Interviewer: The binder covers a patch of strands and loops, rich in acidic side chains, on a BppU N-terminal domain-containing protein from Veillonella.

The target sequence is: MAKKGKSHAAEYDFTLDQGSDYRFQLEIYNSDDTPKDITKNTYVCKIRRDAEDEEVLTEAVATIISNNIVEFHFRDEDTGNIDTDGLNYQELTEATYDILQITPDGEVTRLVNGFCSVSPGISYH

The starting binder, a nanobody, is: QVQLQESGGGLVQAGGSLRLSCAASGSKVSNHSMTWYRQAPGKQREWVATMSTLGNLNYASSVEGRFTLSRDNAKNTVYLQMNSLKPEDTAVYYCNLLLGITNYWGQGTQVTVSS

In silico complex, binder last:
Amino acid sequence: MAKKGKSHAAEYDFTLDQGSDYRFQLEIYNSDDTPKDITKNTYVCKIRRDAEDEEVLTEAVATIISNNIVEFHFRDEDTGNIDTDGLNYQELTEATYDILQITPDGEVTRLVNGFCSVSPGISYH
Amino acid sequence: QVQLQESGGGLVQAGGSLRLSCAASGSKVSNHSMTWYRQAPGKQREWVATMSTLGNLNYASSVEGRFTLSRDNAKNTVYLQMNSLKPEDTAVYYCNLLLGITNYWGQGTQVTVSS
Repeated sequence: MAKKGKSHAAEYDFTLDQGSDYRFQLEIYNSDDTPKDITKNTYVCKIRRDAEDEEVLTEAVATIISNNIVEFHFRDEDTGNIDTDGLNYQELTEATYDILQITPDGEVTRLVNGFCSVSPGISYH
Repeated sequence: QVQLQESGGGLVQAGGSLRLSCAASGSKVSNHSMTWYRQAPGKQREWVATMSTLGNLNYASSVEGRFTLSRDNAKNTVYLQMNSLKPEDTAVYYCNLLLGITNYWGQGTQVTVSS
């Protein structure tokens, strides 16, 4: 669950299984705890190996599903394309991500940041 | 250094079409969210359309069905195809590349739609 308001980015870490879908939602509120109307904003969630890398490992599809809720969906085809360091289930590739909110006039706010661990999708027979 | 160069604006009659181009250098358009904004005289800048890194397209309701974003990665260029233009579409159109939390802006290209 992402932090409300806009004073500091919330920290949230998660794991993606390579080749699987992963969905989560943010509920966004004003500082007075009323639901914030986000319907004119754009949301971006990118995963990078390091925060300083220009190359994006993958990106979620962001969909505004109500006045104050945005859903992020890492599609299975996109998670399947992530280059991982390990070849088995127990080896994780650690990456970073953030979630940015962009107003219609282009003002950018980082709402969430954290680590994303990518687990290889290779199965043993 | 990231640089964006817009082109393709001009004067067109209502109902006409234009294609705007945004050529980028210093970074690949495929690695970033690419957005078009517009600003009419005396009004705040408004969002028009965004293409995500993965190619997902989102449009403002005022242009959906009439405008189409596309990308040519080999030319490192994003396009905005504008059909069925209305006088209300008259504005300076700006290309935007988001790198991390930093916006890079083009100089803008004027689109004028006459009745």

Where does it sit?

Designer: Numbering each chain sequentially, CDR1 lies by target K46 and E54, CDR2 by target E59, and CDR3 by target L100 and V108. The framework meets the target loop from P104 to G106. All structures and binding effects here are computed rather than measured. Each step modifies the parent, the best design so far.

Interviewer: Does G100->F in CDR3 raise, lower or preserve binding?

Designer: It raises predicted binding greatly. Glycine only grazes target R48 and L100, whereas phenylalanine rests against target R48, E52, D53 and E54. The ring probably fills empty space along the carbon portions of these charged side chains. This becomes the parent.

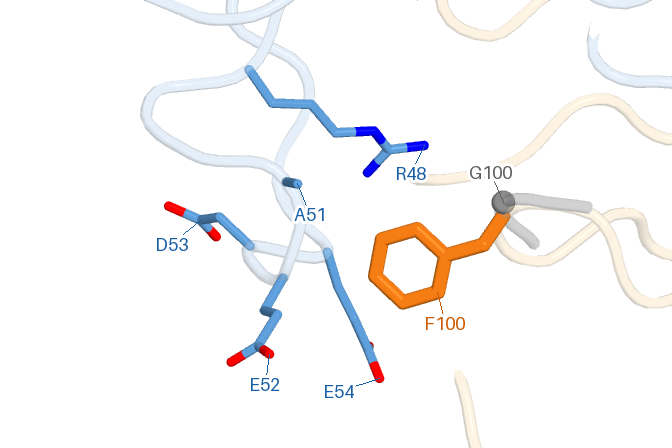
G100->F beside target R48 and A51 to E54, with the old side chain gray, the new one orange and target residues blue. In every panel, a dashed line is a polar contact in that particular model; a bond that most other predictions lack is treated as absent in the text.

Interviewer: Does S33->D in CDR1 compromise recognition?

Designer: No, predicted recognition improves. A hydrogen bond to target K46 becomes a salt bridge, which may outweigh the like charge of target E59 nearby. Binder S52 and the L54 backbone gain hydrogen bonds to E59, while binder T53 trades its side-chain bond to E59 for one to K46. The parent takes D33.

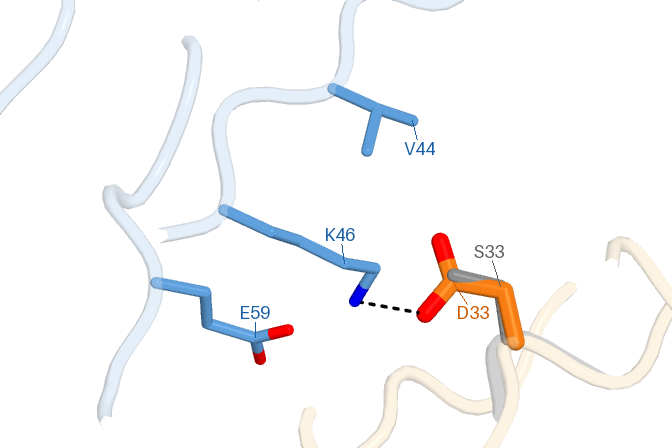
S33->D with target V44, K46 and E59.

Interviewer: Does S52->G in CDR2 strengthen or weaken the complex?

Designer: It weakens the modelled complex sharply. Glycine lacks the hydroxyl that bonds to target E59. Binder T53 switches back from target K46 to E59, and hydrogen bonds from the binder's L54 backbone to E59 and its N56 to target R75 disappear. Serine seems to organize the loop, and it stays.

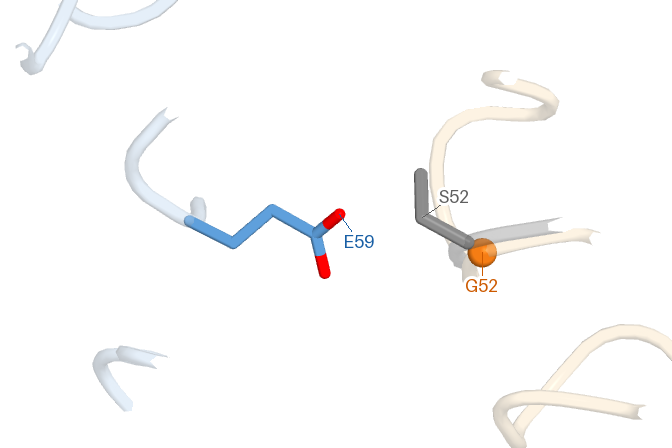
S52->G with target E59.

Interviewer: So if I introduce D33->I, does binding go down?

Designer: Yes, predicted binding drops steeply, and no reliable arrangement of the complex emerges. Isoleucine cannot form a salt bridge or hydrogen bond with target K46, so it presumably suits this charged spot poorly. The parent keeps D33.

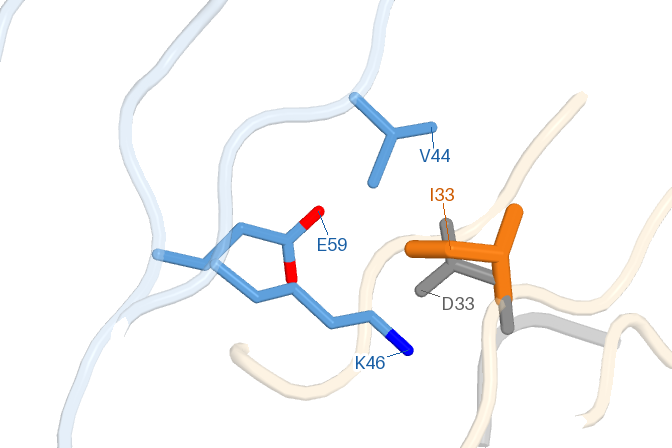
D33->I with target V44, K46 and E59.

Interviewer: Does H32->N + N58->K, in CDR1 and CDR2, tend to improve or spoil binding?

Designer: It seems to do neither in the predictions. Position 32 loses its faint touch on target E54, and binder S27 loses its hydrogen bond to that residue. Position 58, previously without a lasting contact, now bonds to the backbone of target A62. These changes may cancel or simply be small. Neither replacement is kept.

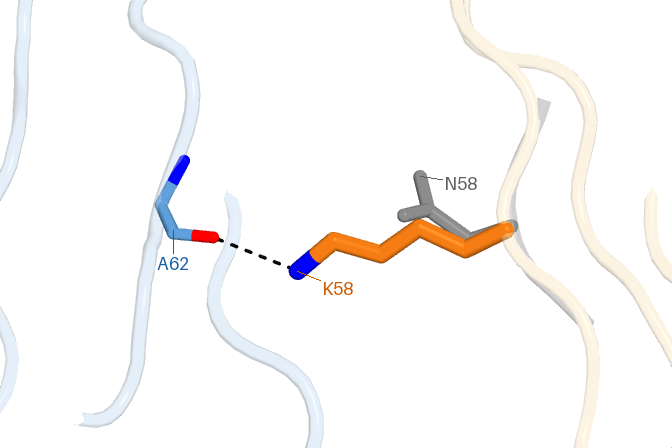
N58->K with target A62.

Interviewer: Tell me whether S27->F in CDR1 raises, lowers or preserves binding.

Designer: It lowers predicted binding greatly. The hydrogen bond to target E54 goes, and the ring finds no stable partner. The previous step loses that bond harmlessly, so the cause may lie in a wider shift: binder Y37 slides from target D105 and G106 to P104, and binder R45 releases the D105 backbone. S27 stays.

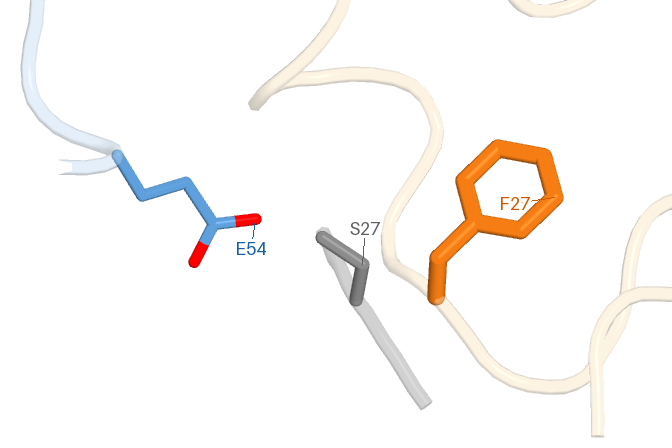
S27->F with target E54.

Interviewer: Does H32->N alone compromise recognition?

Designer: No, predicted recognition is essentially unaffected. Histidine only brushes target E54 and asparagine makes no persistent contact, so there appears to be little to lose. The parent is unchanged.

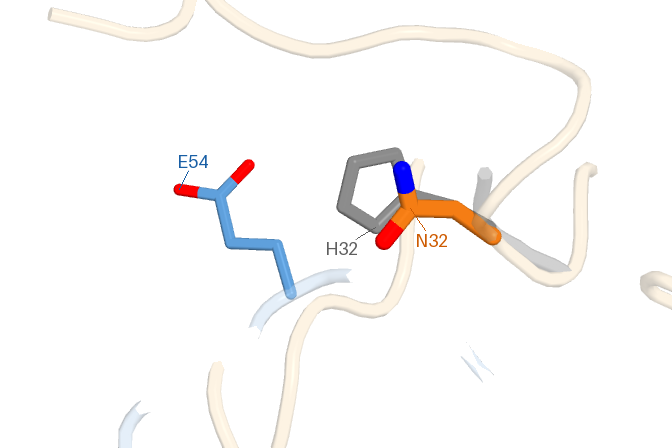
H32->N with target E54.

Interviewer: Does S52->H + L54->N in CDR2 strengthen or weaken the complex?

Designer: It weakens the modelled complex severely, leaving its geometry uncertain. In the parent, S52 bonds to target E59, while L54 lies against target E59 and D78. Histidine may crowd the first site and asparagine may cover the second poorly, but their effects cannot be separated. Both are dropped.

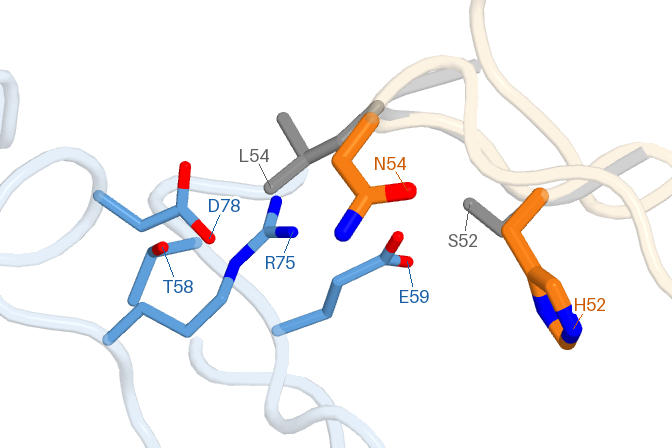
S52->H + L54->N laid onto the parent's pose, with target T58, E59, R75 and D78.

Interviewer: If I introduce F100->V + N103->R in CDR3, does binding go down?

Designer: Yes, predicted binding falls a long way, with no dependable placement of the binder. Valine has less reach than the ring spanning target R48 and E52 to E54, and arginine replaces an asparagine bonded to the backbone of target G106. Either could be responsible, and neither is kept.

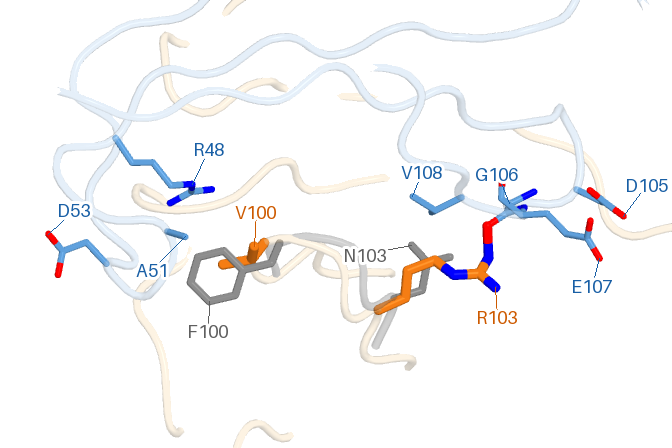
F100->V + N103->R with target R48, A51, D53 and D105 to V108.

Interviewer: Would F100->Y tend to improve or spoil binding?

Designer: It tends to spoil predicted binding. Tyrosine lies against target A51, E52 and D98 and forms hydrogen bonds to target D98 and R110, but gives up R48, D53 and E54. The hydroxyl apparently draws the ring away from a better seat. F100 remains.

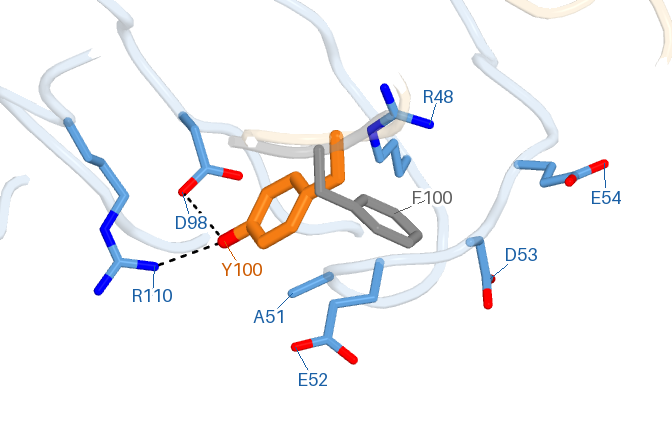
F100->Y with target R48, A51 to E54, D98 and R110.

Interviewer: Does D33->N + N56->Y, in CDR1 and CDR2, raise, lower or preserve binding?

Designer: It raises predicted binding. N33 holds target K46 through a hydrogen bond instead of a salt bridge, and removes the like charge beside target E59. Position 56 exchanges hydrogen bonds to target E59 and R75 for ring contacts with target V61, R75 and D78, plus a hydrogen bond to D78. Either replacement could help, and both enter the parent.

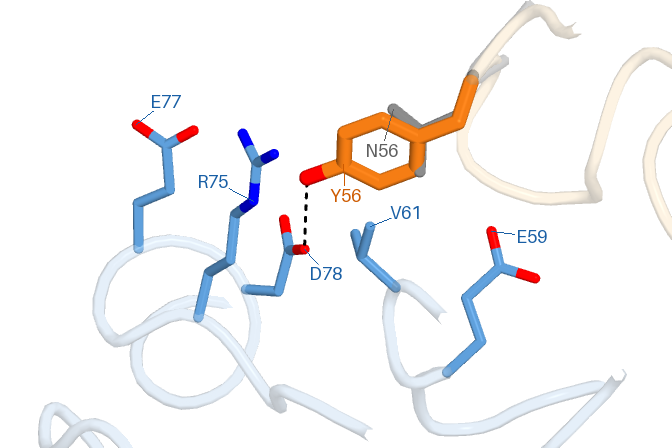
N56->Y with target E59, V61, R75, E77 and D78.

Interviewer: Does H32->K compromise recognition?

Designer: Yes, predicted recognition suffers. Histidine's slight contact with target E54 is lost, lysine finds no regular partner despite the acidic surface, and the binder docks differently. The local contacts do not explain that move. H32 stays.

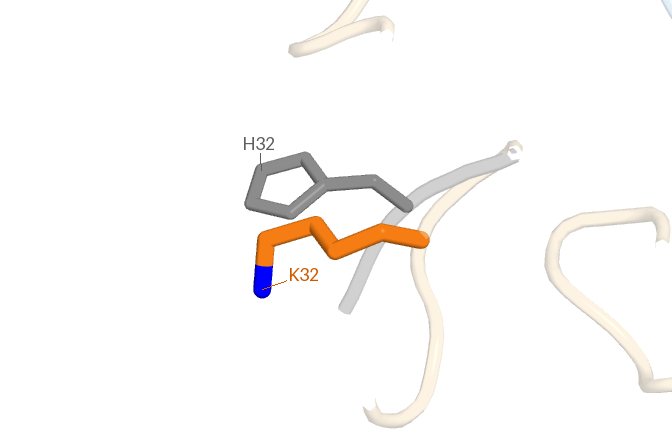
H32->K, with the parent laid onto the new pose and no target residue close enough to draw.

Interviewer: Does S52->Y strengthen or weaken the complex?

Designer: It weakens the modelled complex greatly. Tyrosine reaches the backbone of target Y43 with a hydrogen bond and leans on target E59, which also gains a bond from the binder's T53 backbone. But serine's own bond to E59 is gone. As with glycine, that suggests a small hydroxyl side chain matters here, and the parent retains it.

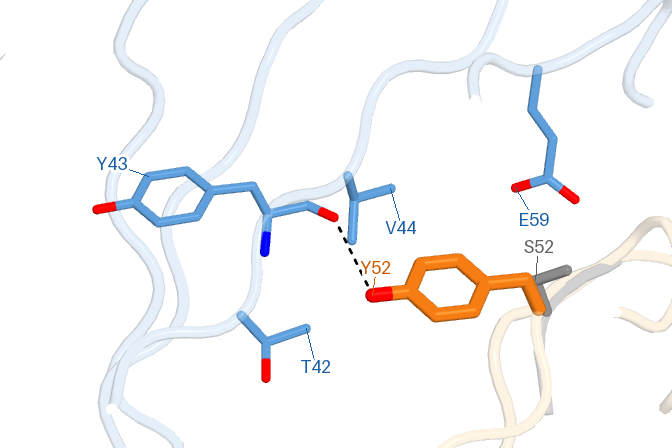
S52->Y with target T42, Y43, V44 and E59.

Interviewer: And if I introduce Y56->D, does binding go down?

Designer: Yes, predicted binding plunges, and the binder cannot be placed with confidence. Aspartate removes the ring covering target V61, R75 and D78, and probably brings an unwelcome negative charge near target E59 and D78. Y56 stays.

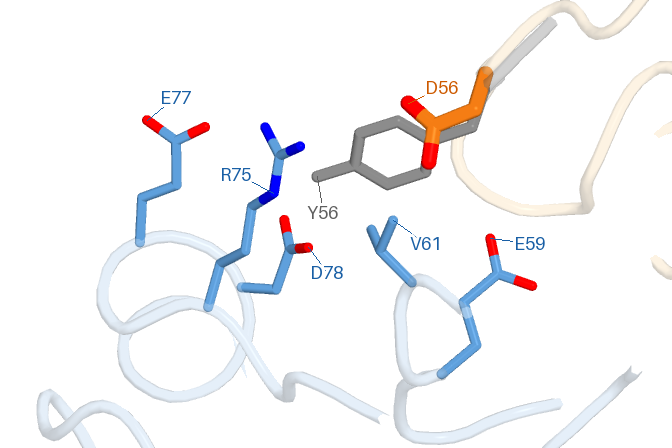
Y56->D laid onto the parent's pose, with target E59, V61, R75, E77 and D78.

Interviewer: Is F100->G + N103->L likely to improve or spoil binding?

Designer: It tends to spoil predicted binding. Glycine abandons target R48 and E52 to E54, just skimming target L100. Leucine swaps the hydrogen bond to target G106 for nonpolar contact with G106 and V108. Binder S27 also loses its bond to target E54, and binder Y37 shifts. The first step makes the missing ring a likely cause, though leucine's own effect is unknown. Neither is kept.

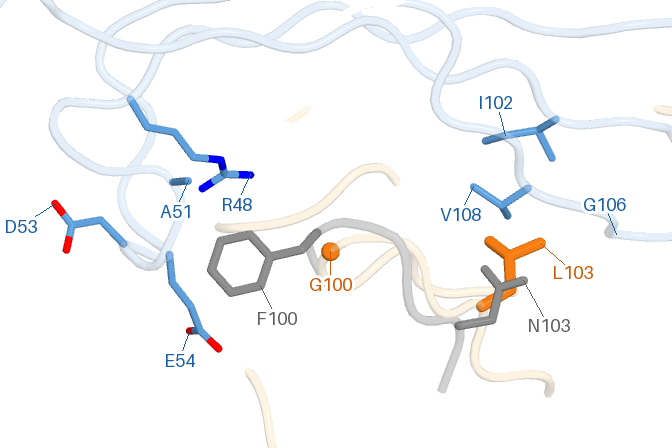
F100->G + N103->L with target R48, A51, D53, E54, I102, G106 and V108.

Interviewer: Does I101->W in CDR3 raise, lower or preserve binding?

Designer: It roughly preserves predicted binding. Both side chains rest on target L100, and tryptophan also reaches target R110. There seems to be room for bulk without much reward, so the parent keeps I101.

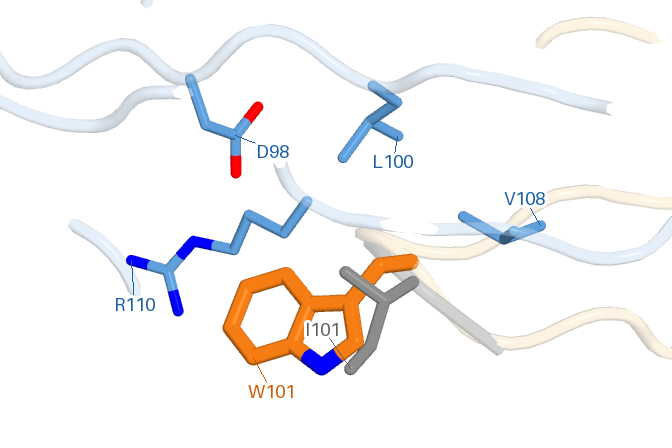
I101->W with target D98, L100, V108 and R110.

Interviewer: Does L98->M in CDR3 compromise recognition?

Designer: Yes, predicted recognition is compromised. Leucine lightly touches target L100, I102 and V108, while methionine presses more closely on all three and adds target V44. Those contacts do not explain the decline, though ordering a more flexible side chain may carry a cost. L98 remains.

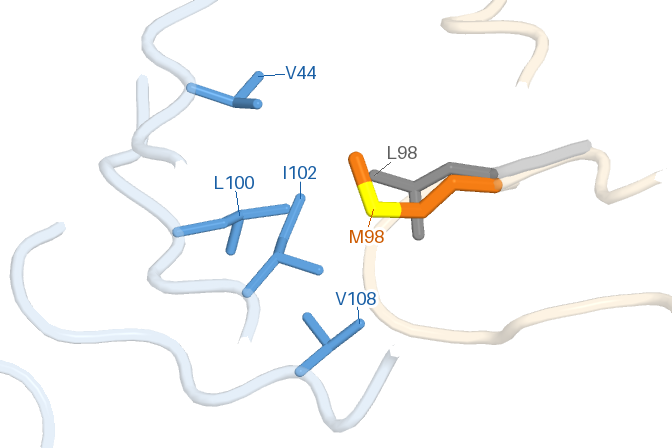
L98->M with target V44, L100, I102 and V108.

Interviewer: Does L54->Y in CDR2 strengthen or weaken the complex?

Designer: It weakens the modelled complex sharply, and no trustworthy binding geometry emerges. Leucine fits against target E59 and D78 while its backbone bonds to E59. A larger, rigid ring may disturb that fit, so L54 stays.

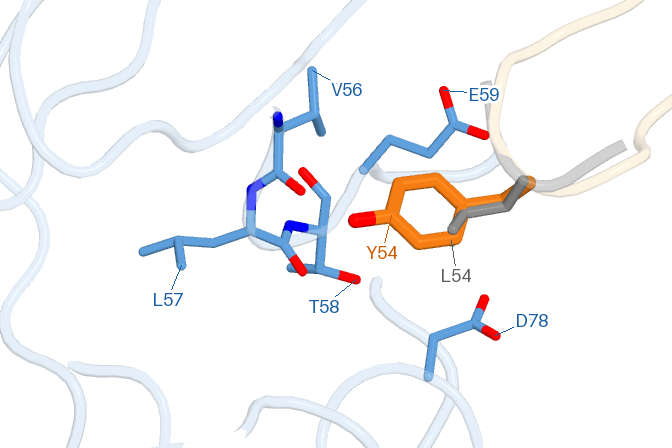
L54->Y laid onto the parent's pose, with target V56 to E59 and D78.

Interviewer: Which design comes out best overall?

Designer: The one carrying S33->N + N56->Y + G100->F. It has a confidently modelled interface and is predicted to bind far better than the start.

Its sequence is: QVQLQESGGGLVQAGGSLRLSCAASGSKVSNHNMTWYRQAPGKQREWVATMSTLGYLNYASSVEGRFTLSRDNAKNTVYLQMNSLKPEDTAVYYCNLLLFITNYWGQGTQVTVSS

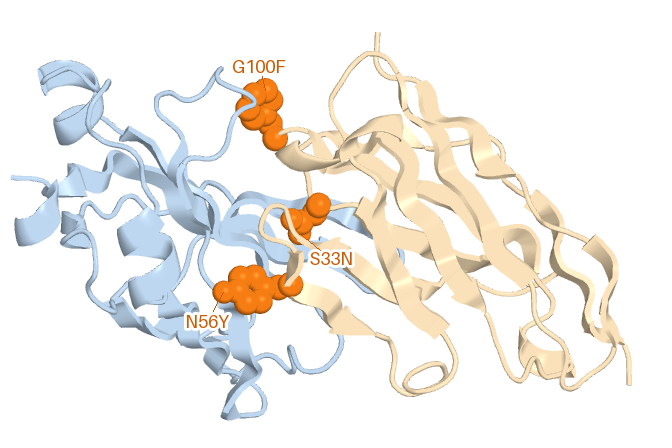
The whole final complex, with the target pale blue, the binder pale orange and side chains that differ from the start as orange spheres.

Interviewer: What does this target want from a binder?

Designer: The predictions favor two aromatic side chains with a polar network between them. Binder F100 covers target R48 and E52 to E54, and binder Y56 covers target V61, R75 and D78. Between them, binder position 33 needs a partner for target K46, such as asparagine or aspartate, while S52 and L54 hold target E59. Binder T53 adds another bond to K46.

Around that core, the models favor serine at binder position 27 and leucine at 98, with binder Y37, R45, W47 and N103 meeting the target's P104 to G106 loop. Binder position 32 tolerates asparagine, and 101 tolerates tryptophan.

On the binder, the predictions argue against a ring at 27 or 54, lysine at 32, isoleucine at 33, glycine or bulk at 52, aspartate at 56 and tyrosine at 100. They favor side chains that fit while preserving this network, since extra contacts alone often bring no predicted gain.